Q: What surface of the target does this antibody Fv cover? The target is a DUF222 domain-containing protein from Streptomycetaceae, possibly just one domain of it.

Target sequence: MNLTEALDKAVAALKAPLEPTDREQGWTDDLRREIQEEISVHRSALRRHGPWLASYVRPRLGEWMAREGVQPGRLHAVVMDAQTRLADARA

Starting antibody: VH: EVQLVQSGAEVKKPGSSVKVSCKASGGIFILHEISWVRQAPGQGLEWMGGIRPVLDTINYAQKFQGRVTITADESTSTAYMELSSLRSEDTAVYYCARPGTLFTGEGTSWGQGTLVTVSS VL: NFMLTQPHSVSESPGKTVTISCTRSSGDIGDYNVYWYQQRPGSAPTTVIYRKKYRASGVPDRFSGSIDSSSNSASLTISGLKTEDEADYYCQSSDYSIGVAVFGGGTKLTVL

Folding the sequences together gives this model.
């Protein structure tokens, strides 16, 4: 899965209503909305300005989810894949 | 760390317009949201509107809709706020502010403020 | 849209604890970001709390932020009050999905 596909998948998953298991894993509507918006900002920036912008991104999504007490699960996995792809694009 | 530097104080007549600039340095301008906030003498903070250049979106507070125009120039890393049809009650300090993001930082950075005095 | 209501003023003695409330008129306050700003006379505001409960860099740990869903309010709590804490305090909440923000009316804190 390339970077664009990973970002699109993460945005789509975070836009969908939270499932009961997502809430059990620590997700709230506020958290999913904020993370979705941040991923959308980066996706738009890369489309508009090109991949060079990825070198100025510091993906901290894992750190934020940990501070909020989010446990591993489907949304966590989708967000971490997007973060990994963003980090790889900087290298 | 983003630094926001605003244009200097202005004295304006009623009915005229003012355009305040806010130059951002340190970091990538396009990833910043820039909000405009004013404060009349002895009064509280009032949000006027904001721009997100990367998304090409602009939002205005209902109170200022039709009188305020917010723009940005990415090549100079500068945001602008223009307020038209000035009245004496528009006398205030105008601030630009940049809220932090997951990717750019965590707090709000504030400009130093621009005093606009509207008097006849 | 919505309003944020703060007490106009609060006062307390040095060493004591004060809590400043910020009540949201509509929508669940827990669904939105809440910021707290400190402003001293003649100065731009500075961030104390961002995202409901996180202290900005350099802010002493005697400052804390919290949410009370039952009253639909946020609170800034300052323990161990010092005279240097005298300032105006503003809460701000945003609806990030539509890009609007609202400030509370501000609270003047006096340390007697």
């Amino acid at each position: 899965m390339n970077l664009t596909e990973a970002l699109d998948k993460a945005v789509a998953a975070l836009k969908a209503p939270l499932e009961p298991t997502d809430r059990e894993q620590g997700w709230t509507d506020d958290l999913r909305r904020e993370i979705q918006e941040e991923i959308s900002v980066h996706r738009s920036a890369l489309r508009r300005h090109g991949p060079w912008l990825a070198s100025y991104v510091r993906p901290r999504l894992g750190e934020w989810m940990a501070r909020e007490g989010v446990q591993p699960g489907r949304l966590h996995a989708v967000v971490m894949d997007a973060q990994t792809r963003l980090a790889d694009a900087r290298a | 760390e983003v630094q926001l530097v605003q244009s200097g104080a202005e004295v304006k007549k009623p009915g005229s317009s003012v355009k305040v600039s806010c130059k951002a340095s340190g970091g990538i301008f396009i990833l910043h949201e820039i909000s405009w906030v004013r404060q009349a003498p002895g009064q509280g903070l009032e949000w006027m509107g904001g721009i997100r250049p990367v998304l090409d979106t602009i939002n205005y507070a209902q109170k200022f809709q039709g009188r305020v125009t917010i723009t940005a120039d990415e090549s100079t890393s500068t945001a602008y706020m223009e307020l038209s049809s000035l009245r004496s009650e528009d006398t205030a300090v105008y601030y630009c502010a940049r809220p932090g993001t997951l990717f750019t930082g965590e707090g709000t950075s504030w400009g130093q403020g621009t005093l606009v005095t509207v008097s006849s | 849209n919505f309003m944020l209501t703060q007490p106009h003023s609060v006062s307390e003695s040095p060493g004591k604890t004060v809590t400043i409330s910020c009540t949201r008129s509509s929508g669940d306050i827990g669904d939105y970001n809440v910021y707290w700003y400190q402003q001293r006379p003649g100065s731009a505001p500075t961030t104390v709390i961002y995202r409901k409960k996180y202290r900005a860099s350099g802010v002493p740990d005697r400052f804390s932020g919290s949410i009370d869903s039952s009253s639909n309010s946020a609170s800034l709590t300052i323990s161990g009050l010092k005279t240097e804490d005298e300032a105006d305090y503003y809460c701000q909440s945003s609806d990030y999905s539509i890009g609007v923000a609202v400030f509370g009316g501000g609270t003047k804190l006096t340390v007697l």

A: It covers a largely helical surface with some adjoining loop residues, mixing charged and hydrophobic side chains. All structures and binding effects here are computed predictions, with no experimental measurement behind them. Numbering is sequential along each chain, and each variant is compared with the best design so far, called the reference.

Q: What happens with heavy-chain E106D and light-chain R51L together?

A: The pair is expected to reduce affinity. In the reference, heavy-chain E106 forms salt bridges with target R60 and R67, while light-chain R51 pairs with target E34 and rests against W64. The variant cannot be placed reliably, so its contacts are unknown and neither substitution can be singled out.

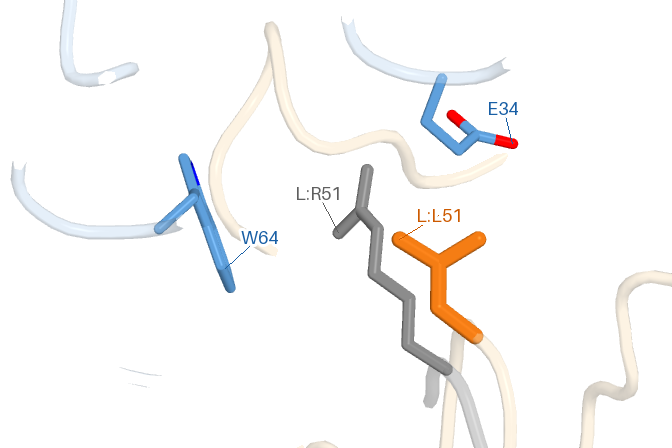
Light-chain R51L near target E34 and W64, with the old side chain gray, the new one orange and target residues blue. Throughout, dashed lines are the polar contacts of just the one model drawn; the text counts only contacts that most of the models share.

Q: How about light-chain Y32W?

A: Reduced affinity is expected. The tyrosine only grazes target D30, and the model settles on no dependable arrangement with the larger tryptophan, so the contacts leave the loss unexplained.

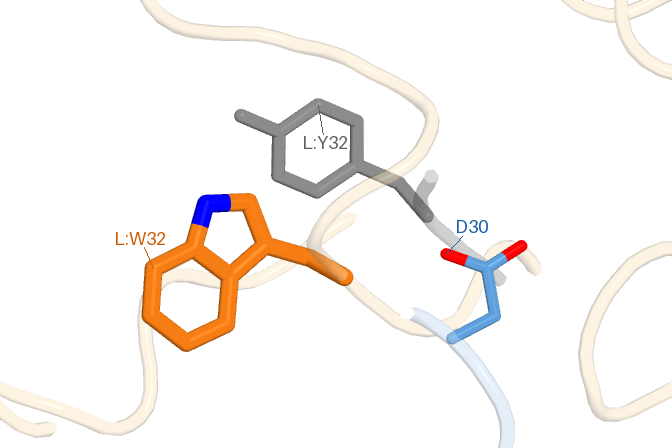
Light-chain Y32W beside target D30.

Q: What if light-chain R51L is combined with light-chain Y96R?

A: Predicted affinity stays about the same. Leucine gives up the salt bridge to target E34 and the packing against W64. Light-chain R96 forms its own bridge to E34 and lies against target E37, which the tyrosine only brushed. One arginine may be standing in for the other.

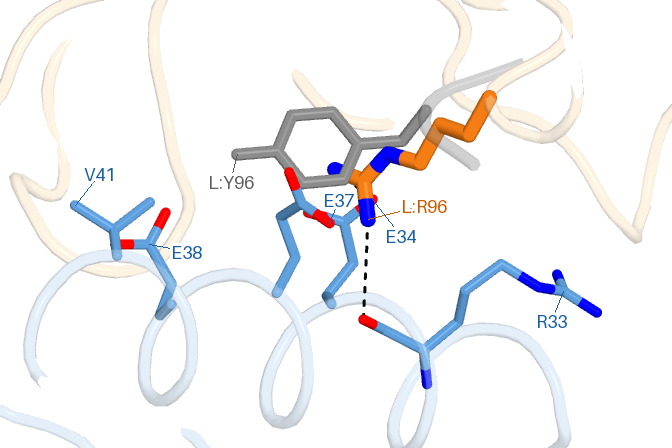
Light-chain Y96R among target R33, E34, E37, E38 and V41.

Q: And reversing a charge with heavy-chain E106K?

A: That is expected to leave affinity essentially unchanged. The bridges to target R60 and R67 disappear and lysine finds no lasting partner, while heavy-chain L102 gains a backbone hydrogen bond to target W64. Those bridges therefore appear dispensable.

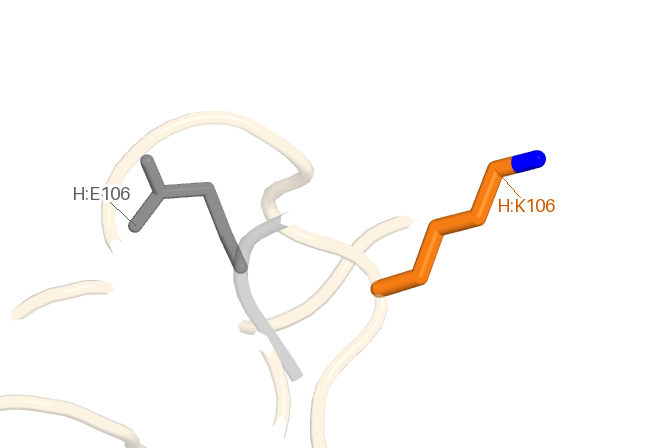
Heavy-chain E106K, with the old binder overlaid on the new pose and no target residue near enough to draw.

Q: What does light-chain K52R do?

A: It is expected to enhance affinity, and this variant becomes the reference. Lysine skims target D30, whereas arginine forms a salt bridge with target E68, plausibly through its longer reach. Heavy-chain L31 also gains packing against target V41, and heavy-chain L102 trades packing against target E38 for a backbone hydrogen bond to W64.

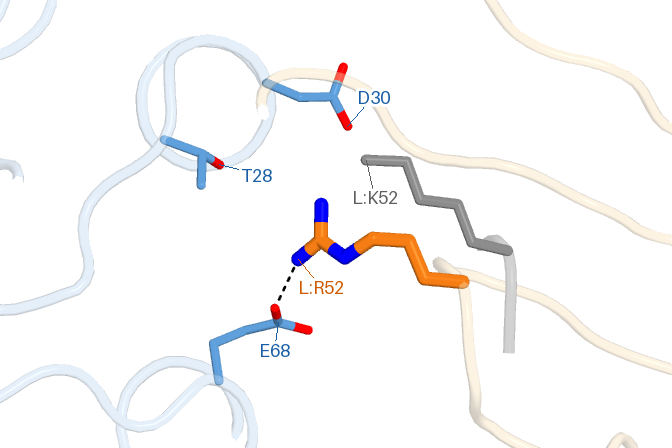
Light-chain K52R with target T28, D30 and E68.

Q: How do heavy-chain L31Y and T101S fare together?

A: They are expected to reduce affinity. Tyrosine keeps the contact with target V41 and adds V57, while serine loses a faint touch on target E38. Heavy-chain F103 gains contact with target W64, but light-chain Y54 loses it, and heavy-chain L102 loses its hydrogen bond there and its packing against target E34. These indirect losses may outweigh the gains.

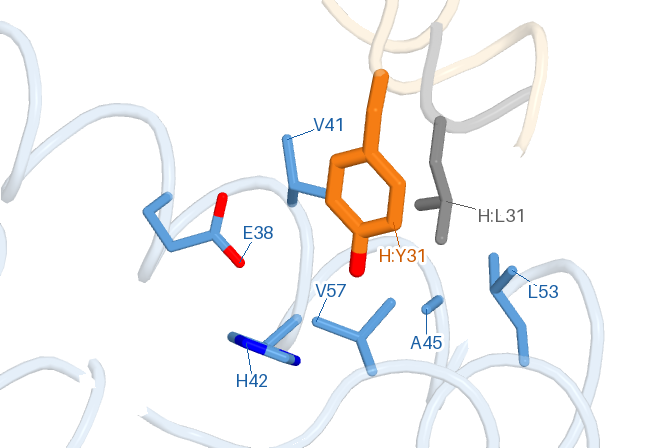
Heavy-chain L31Y with nearby target residues, including V41, L53 and V57.

Q: What about heavy-chain V54I, in CDR-H2?

A: Enhanced affinity is expected, so it joins light-chain K52R in the reference. Valine sits against target V41 and S44. Isoleucine keeps both, reaches A45 and adds a backbone hydrogen bond to S44. Its extra carbon seems to seat the loop better on the helix, as heavy-chain R52 and D56 gain salt bridges to target E38 and R48, respectively.

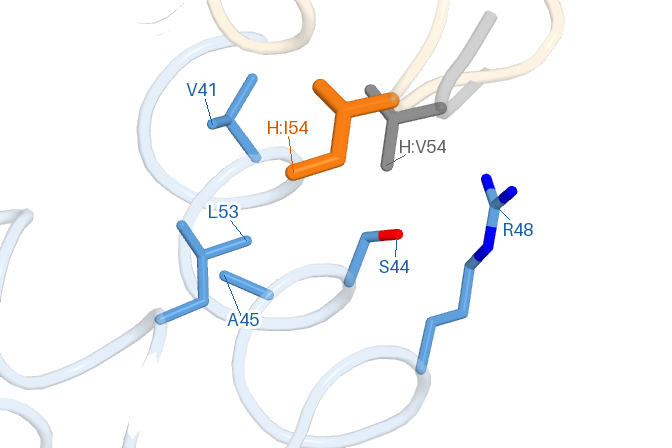
Heavy-chain V54I against target V41, S44, A45, R48 and L53.

Q: And its neighbour, heavy-chain L55Y?

A: This is expected to reduce affinity sharply. Leucine nestles against target E37, S40 and V41, and with tyrosine no trustworthy pose emerges. The ring may be too bulky for that spot, though this is only an inference.

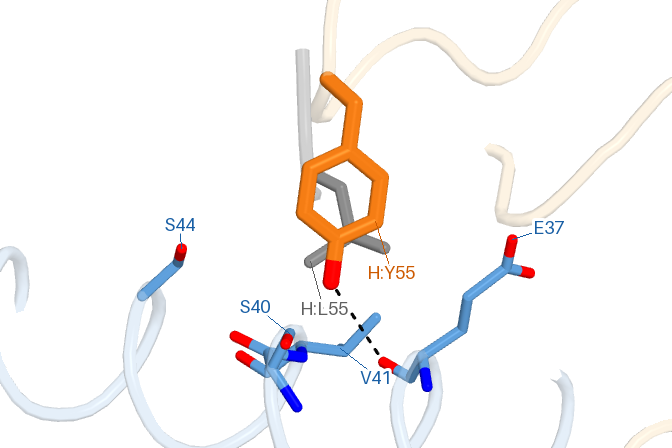
Heavy-chain L55Y near target E37, S40, V41 and S44.

Q: What comes of heavy-chain T57R with light-chain S94N?

A: The pair is expected to enhance affinity greatly, and both enter the reference. Threonine has no stable target contact, but arginine forms a salt bridge with target E37. Light-chain position 94 only grazes target D30 before and after. Heavy-chain L102 and light-chain N33 gain packing against target E34 and D30, respectively, although heavy-chain E33 now lies near the like-charged E37. The new bridge is the likeliest explanation, but neither substitution is assessed alone.

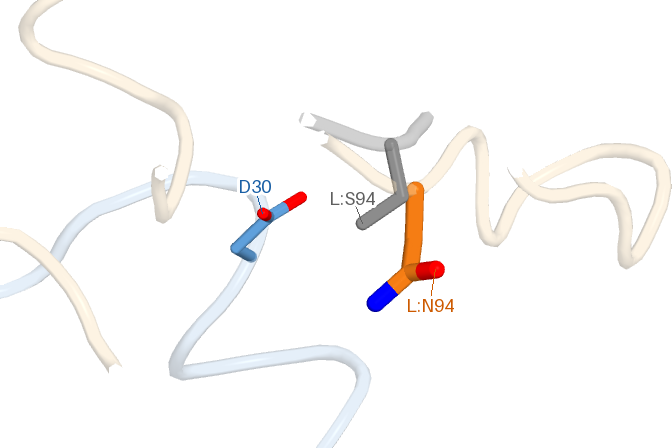
Light-chain S94N beside target D30.

Q: What about heavy-chain I54P plus heavy-chain L102I?

A: Expected affinity is reduced. Proline retains packing against target V41 and the backbone hydrogen bond to S44, but loses packing against S44 and A45 and the bond to R48. In CDR-H3, leucine spans target E34, I35, E38 and W64, whereas isoleucine holds only W64. Both replacements are nonpolar, suggesting that shape matters too.

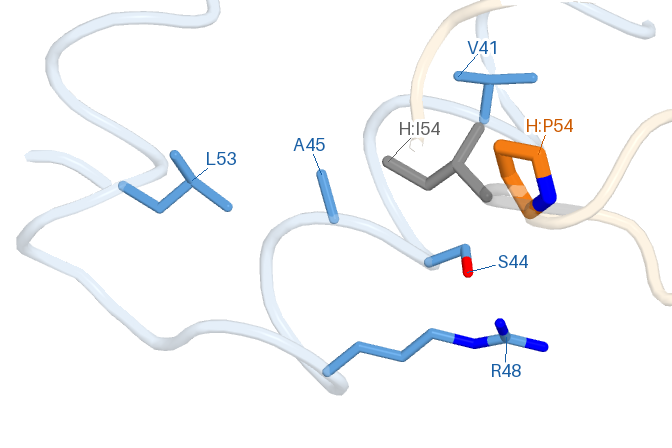
Heavy-chain I54P facing target V41, S44, A45, R48 and L53.

Q: Does heavy-chain F103Y change anything?

A: Little change in affinity is predicted. Phenylalanine scarcely reaches target R60 in this reference, while tyrosine lies against target E38 and V57. Heavy-chain E74 gains a bridge to target R48, and light-chain N33 loses packing against target D30. The added contacts bring no evident net benefit, and the reference stays.

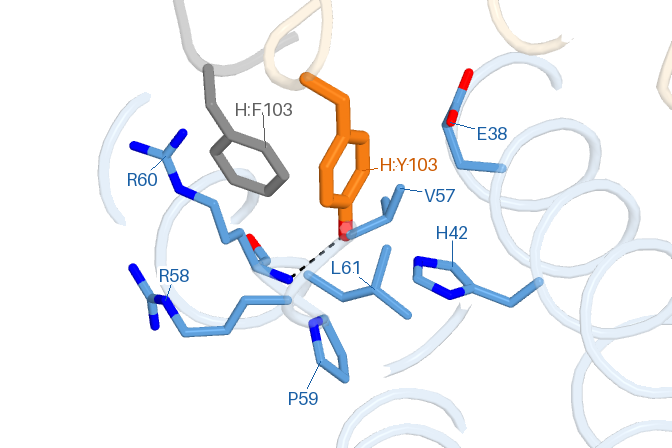
Heavy-chain F103Y near target E38, V57 and R60, with the old binder overlaid on the new pose.

Q: How about heavy-chain I54D with light-chain Y32R?

A: Together they are expected to reduce affinity. Each gains a salt bridge, aspartate with target R48 and arginine with target D30, which tyrosine merely leans on. However, isoleucine's packing against target V41, S44 and A45 vanishes, and heavy-chain L55 loses its packing against target E37. The charge pairs apparently cannot replace that close nonpolar fit.

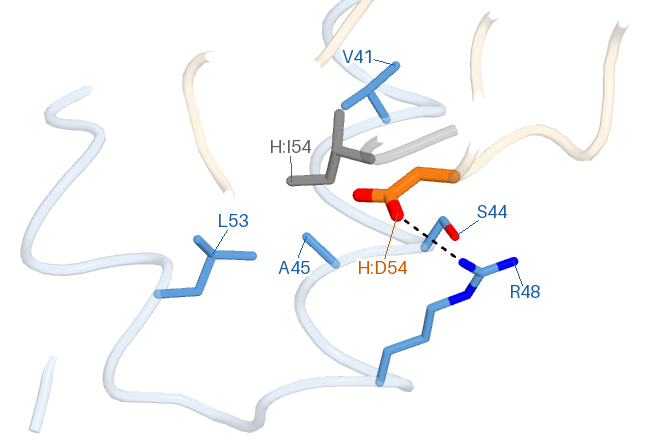
Heavy-chain I54D with target V41, S44, A45, R48 and L53.

Q: And heavy-chain R52L together with light-chain D31R?

A: A large reduction in affinity is expected. Leucine forfeits the salt bridges to target E37 and E38. Light-chain D31 pairs with target R23 and hydrogen-bonds to the backbone of D29 and D30; arginine puts a positive charge beside R23 and keeps only the D30 bond. Both substitutions break charge complementarity, so either could drive the loss.

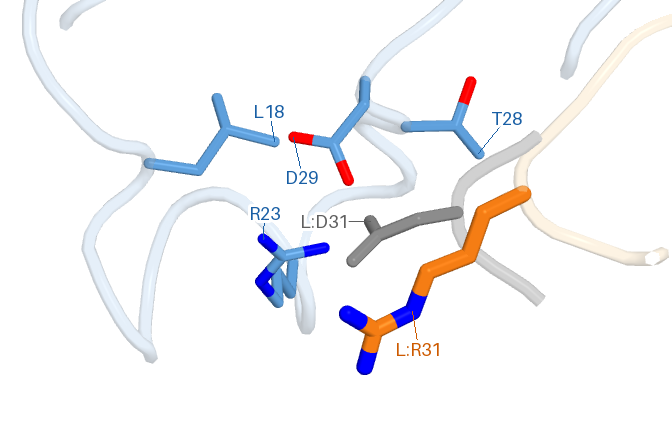
Light-chain D31R among target L18, R23, T28 and D29.

Q: What follows from heavy-chain F103L and light-chain N33S?

A: This variant is expected to reduce affinity. Heavy-chain position 103 makes only glancing contacts either way. Serine still hydrogen-bonds to target D30 but lacks asparagine's packing there and its hydrogen bond to target E34. It may be too short, though the leucine could also contribute.

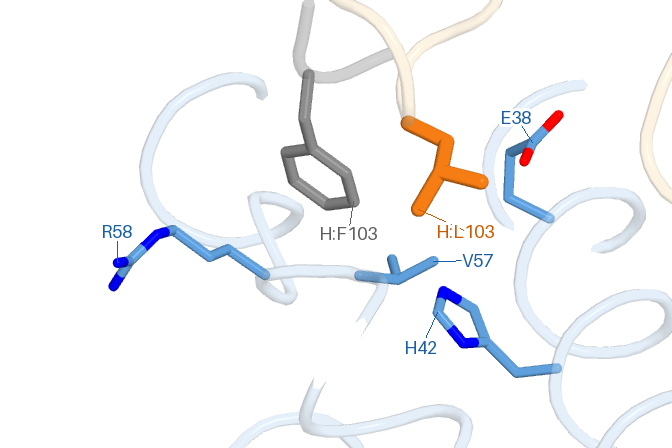
Heavy-chain F103L near target E38, H42, V57 and R58, with the old binder overlaid on the new pose.

Q: What does light-chain Y54R do?

A: Affinity is expected to hold roughly steady. Tyrosine's hydrogen bond to target E68 becomes a salt bridge, and arginine also bonds to the backbone of target R67. It sits near that residue's positive charge, however, so attraction and repulsion may cancel.

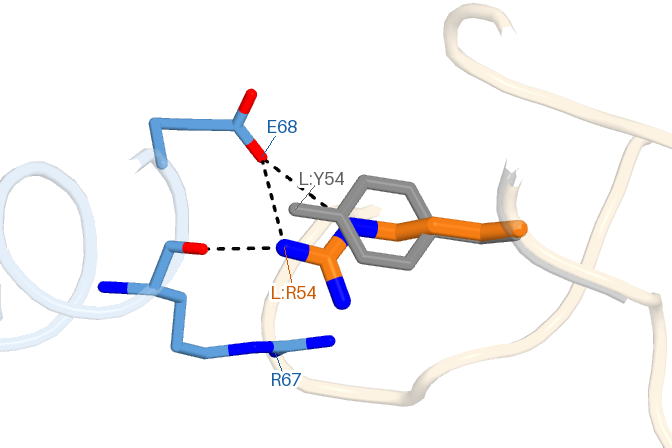
Light-chain Y54R beside target R67 and E68.

Q: How do light-chain D31S and Y32R behave as a pair?

A: They leave predicted affinity about level. Serine replaces the salt bridge to target R23 with a hydrogen bond and preserves the backbone bonds to target D29 and D30. Arginine keeps tyrosine's packing against D30 and adds a salt bridge there, perhaps compensating.

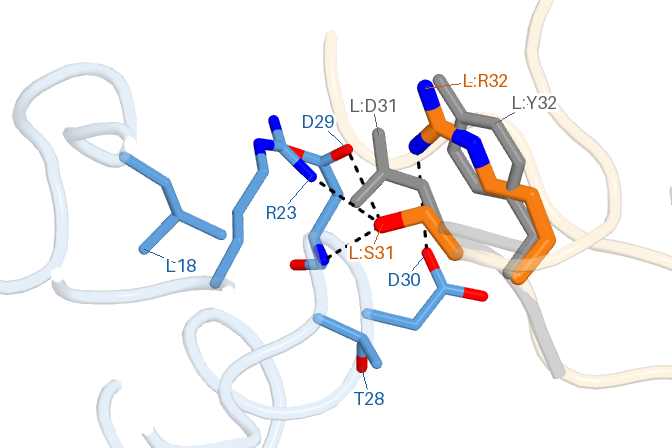
Light-chain D31S and Y32R with target L18, R23, T28, D29 and D30.

Q: And light-chain Y32D?

A: It is expected to reduce affinity. Aspartate gains a salt bridge to target R33, and other bridges form elsewhere, but the packing against target D30 goes, as does a hydrogen bond from light-chain D31 to the backbone of target D29. Another acid may fit poorly beside those two aspartates.

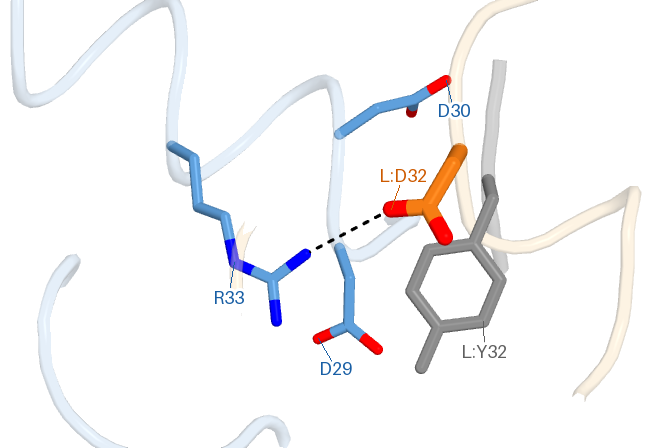
Light-chain Y32D near target D29, D30 and R33.

Q: Which design ranks best overall?

A: The one carrying heavy-chain V54I and T57R with light-chain K52R and S94N. Together these are expected to enhance affinity greatly over the start, and the interface is modelled with confidence.

Its sequence: VH: EVQLVQSGAEVKKPGSSVKVSCKASGGIFILHEISWVRQAPGQGLEWMGGIRPILDRINYAQKFQGRVTITADESTSTAYMELSSLRSEDTAVYYCARPGTLFTGEGTSWGQGTLVTVSS VL: NFMLTQPHSVSESPGKTVTISCTRSSGDIGDYNVYWYQQRPGSAPTTVIYRRKYRASGVPDRFSGSIDSSSNSASLTISGLKTEDEADYYCQSNDYSIGVAVFGGGTKLTVL

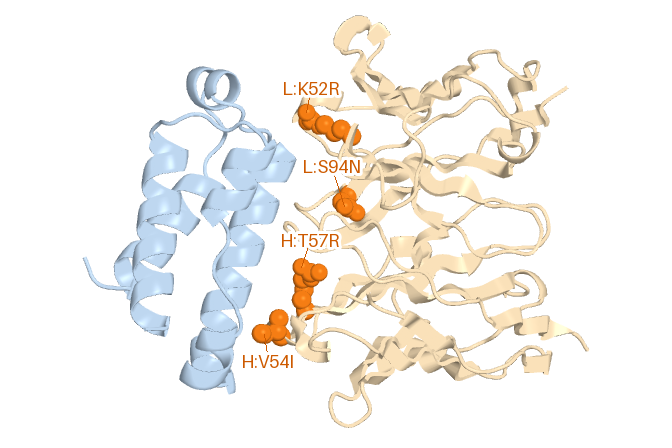
The whole final complex, with the target pale blue, the binder pale orange and side chains that differ from the start as orange spheres.

Q: So what does this target want from a binder?

A: The predictions favor positive charge facing its acidic helix: heavy-chain R52 and R57 at target E37, with R52 also reaching E38, and light-chain R51 at target E34. Arginine is also preferred to lysine at light-chain position 52, although its bridge to target E68 does not persist in the final model.

They also favor well-fitted aliphatic side chains, with heavy-chain I54 and L55 around target V41 and heavy-chain L102 spanning target E34, I35, E38 and W64. Around target D29 and D30, they favor small hydrogen-bonding residues, namely light-chain D31 and N33, with S31 tolerated alongside R32. Heavy-chain E106K and F103Y and light-chain Y54R appear neutral.

They disfavor tyrosine at heavy-chain position 55 and tryptophan or aspartate at light-chain position 32. Paired substitutions suggest, less certainly, avoiding proline or aspartate at heavy-chain position 54, the loss of heavy-chain R52, and a positive charge beside target R23. An added salt bridge does not ensure higher predicted affinity, especially when existing packing is lost.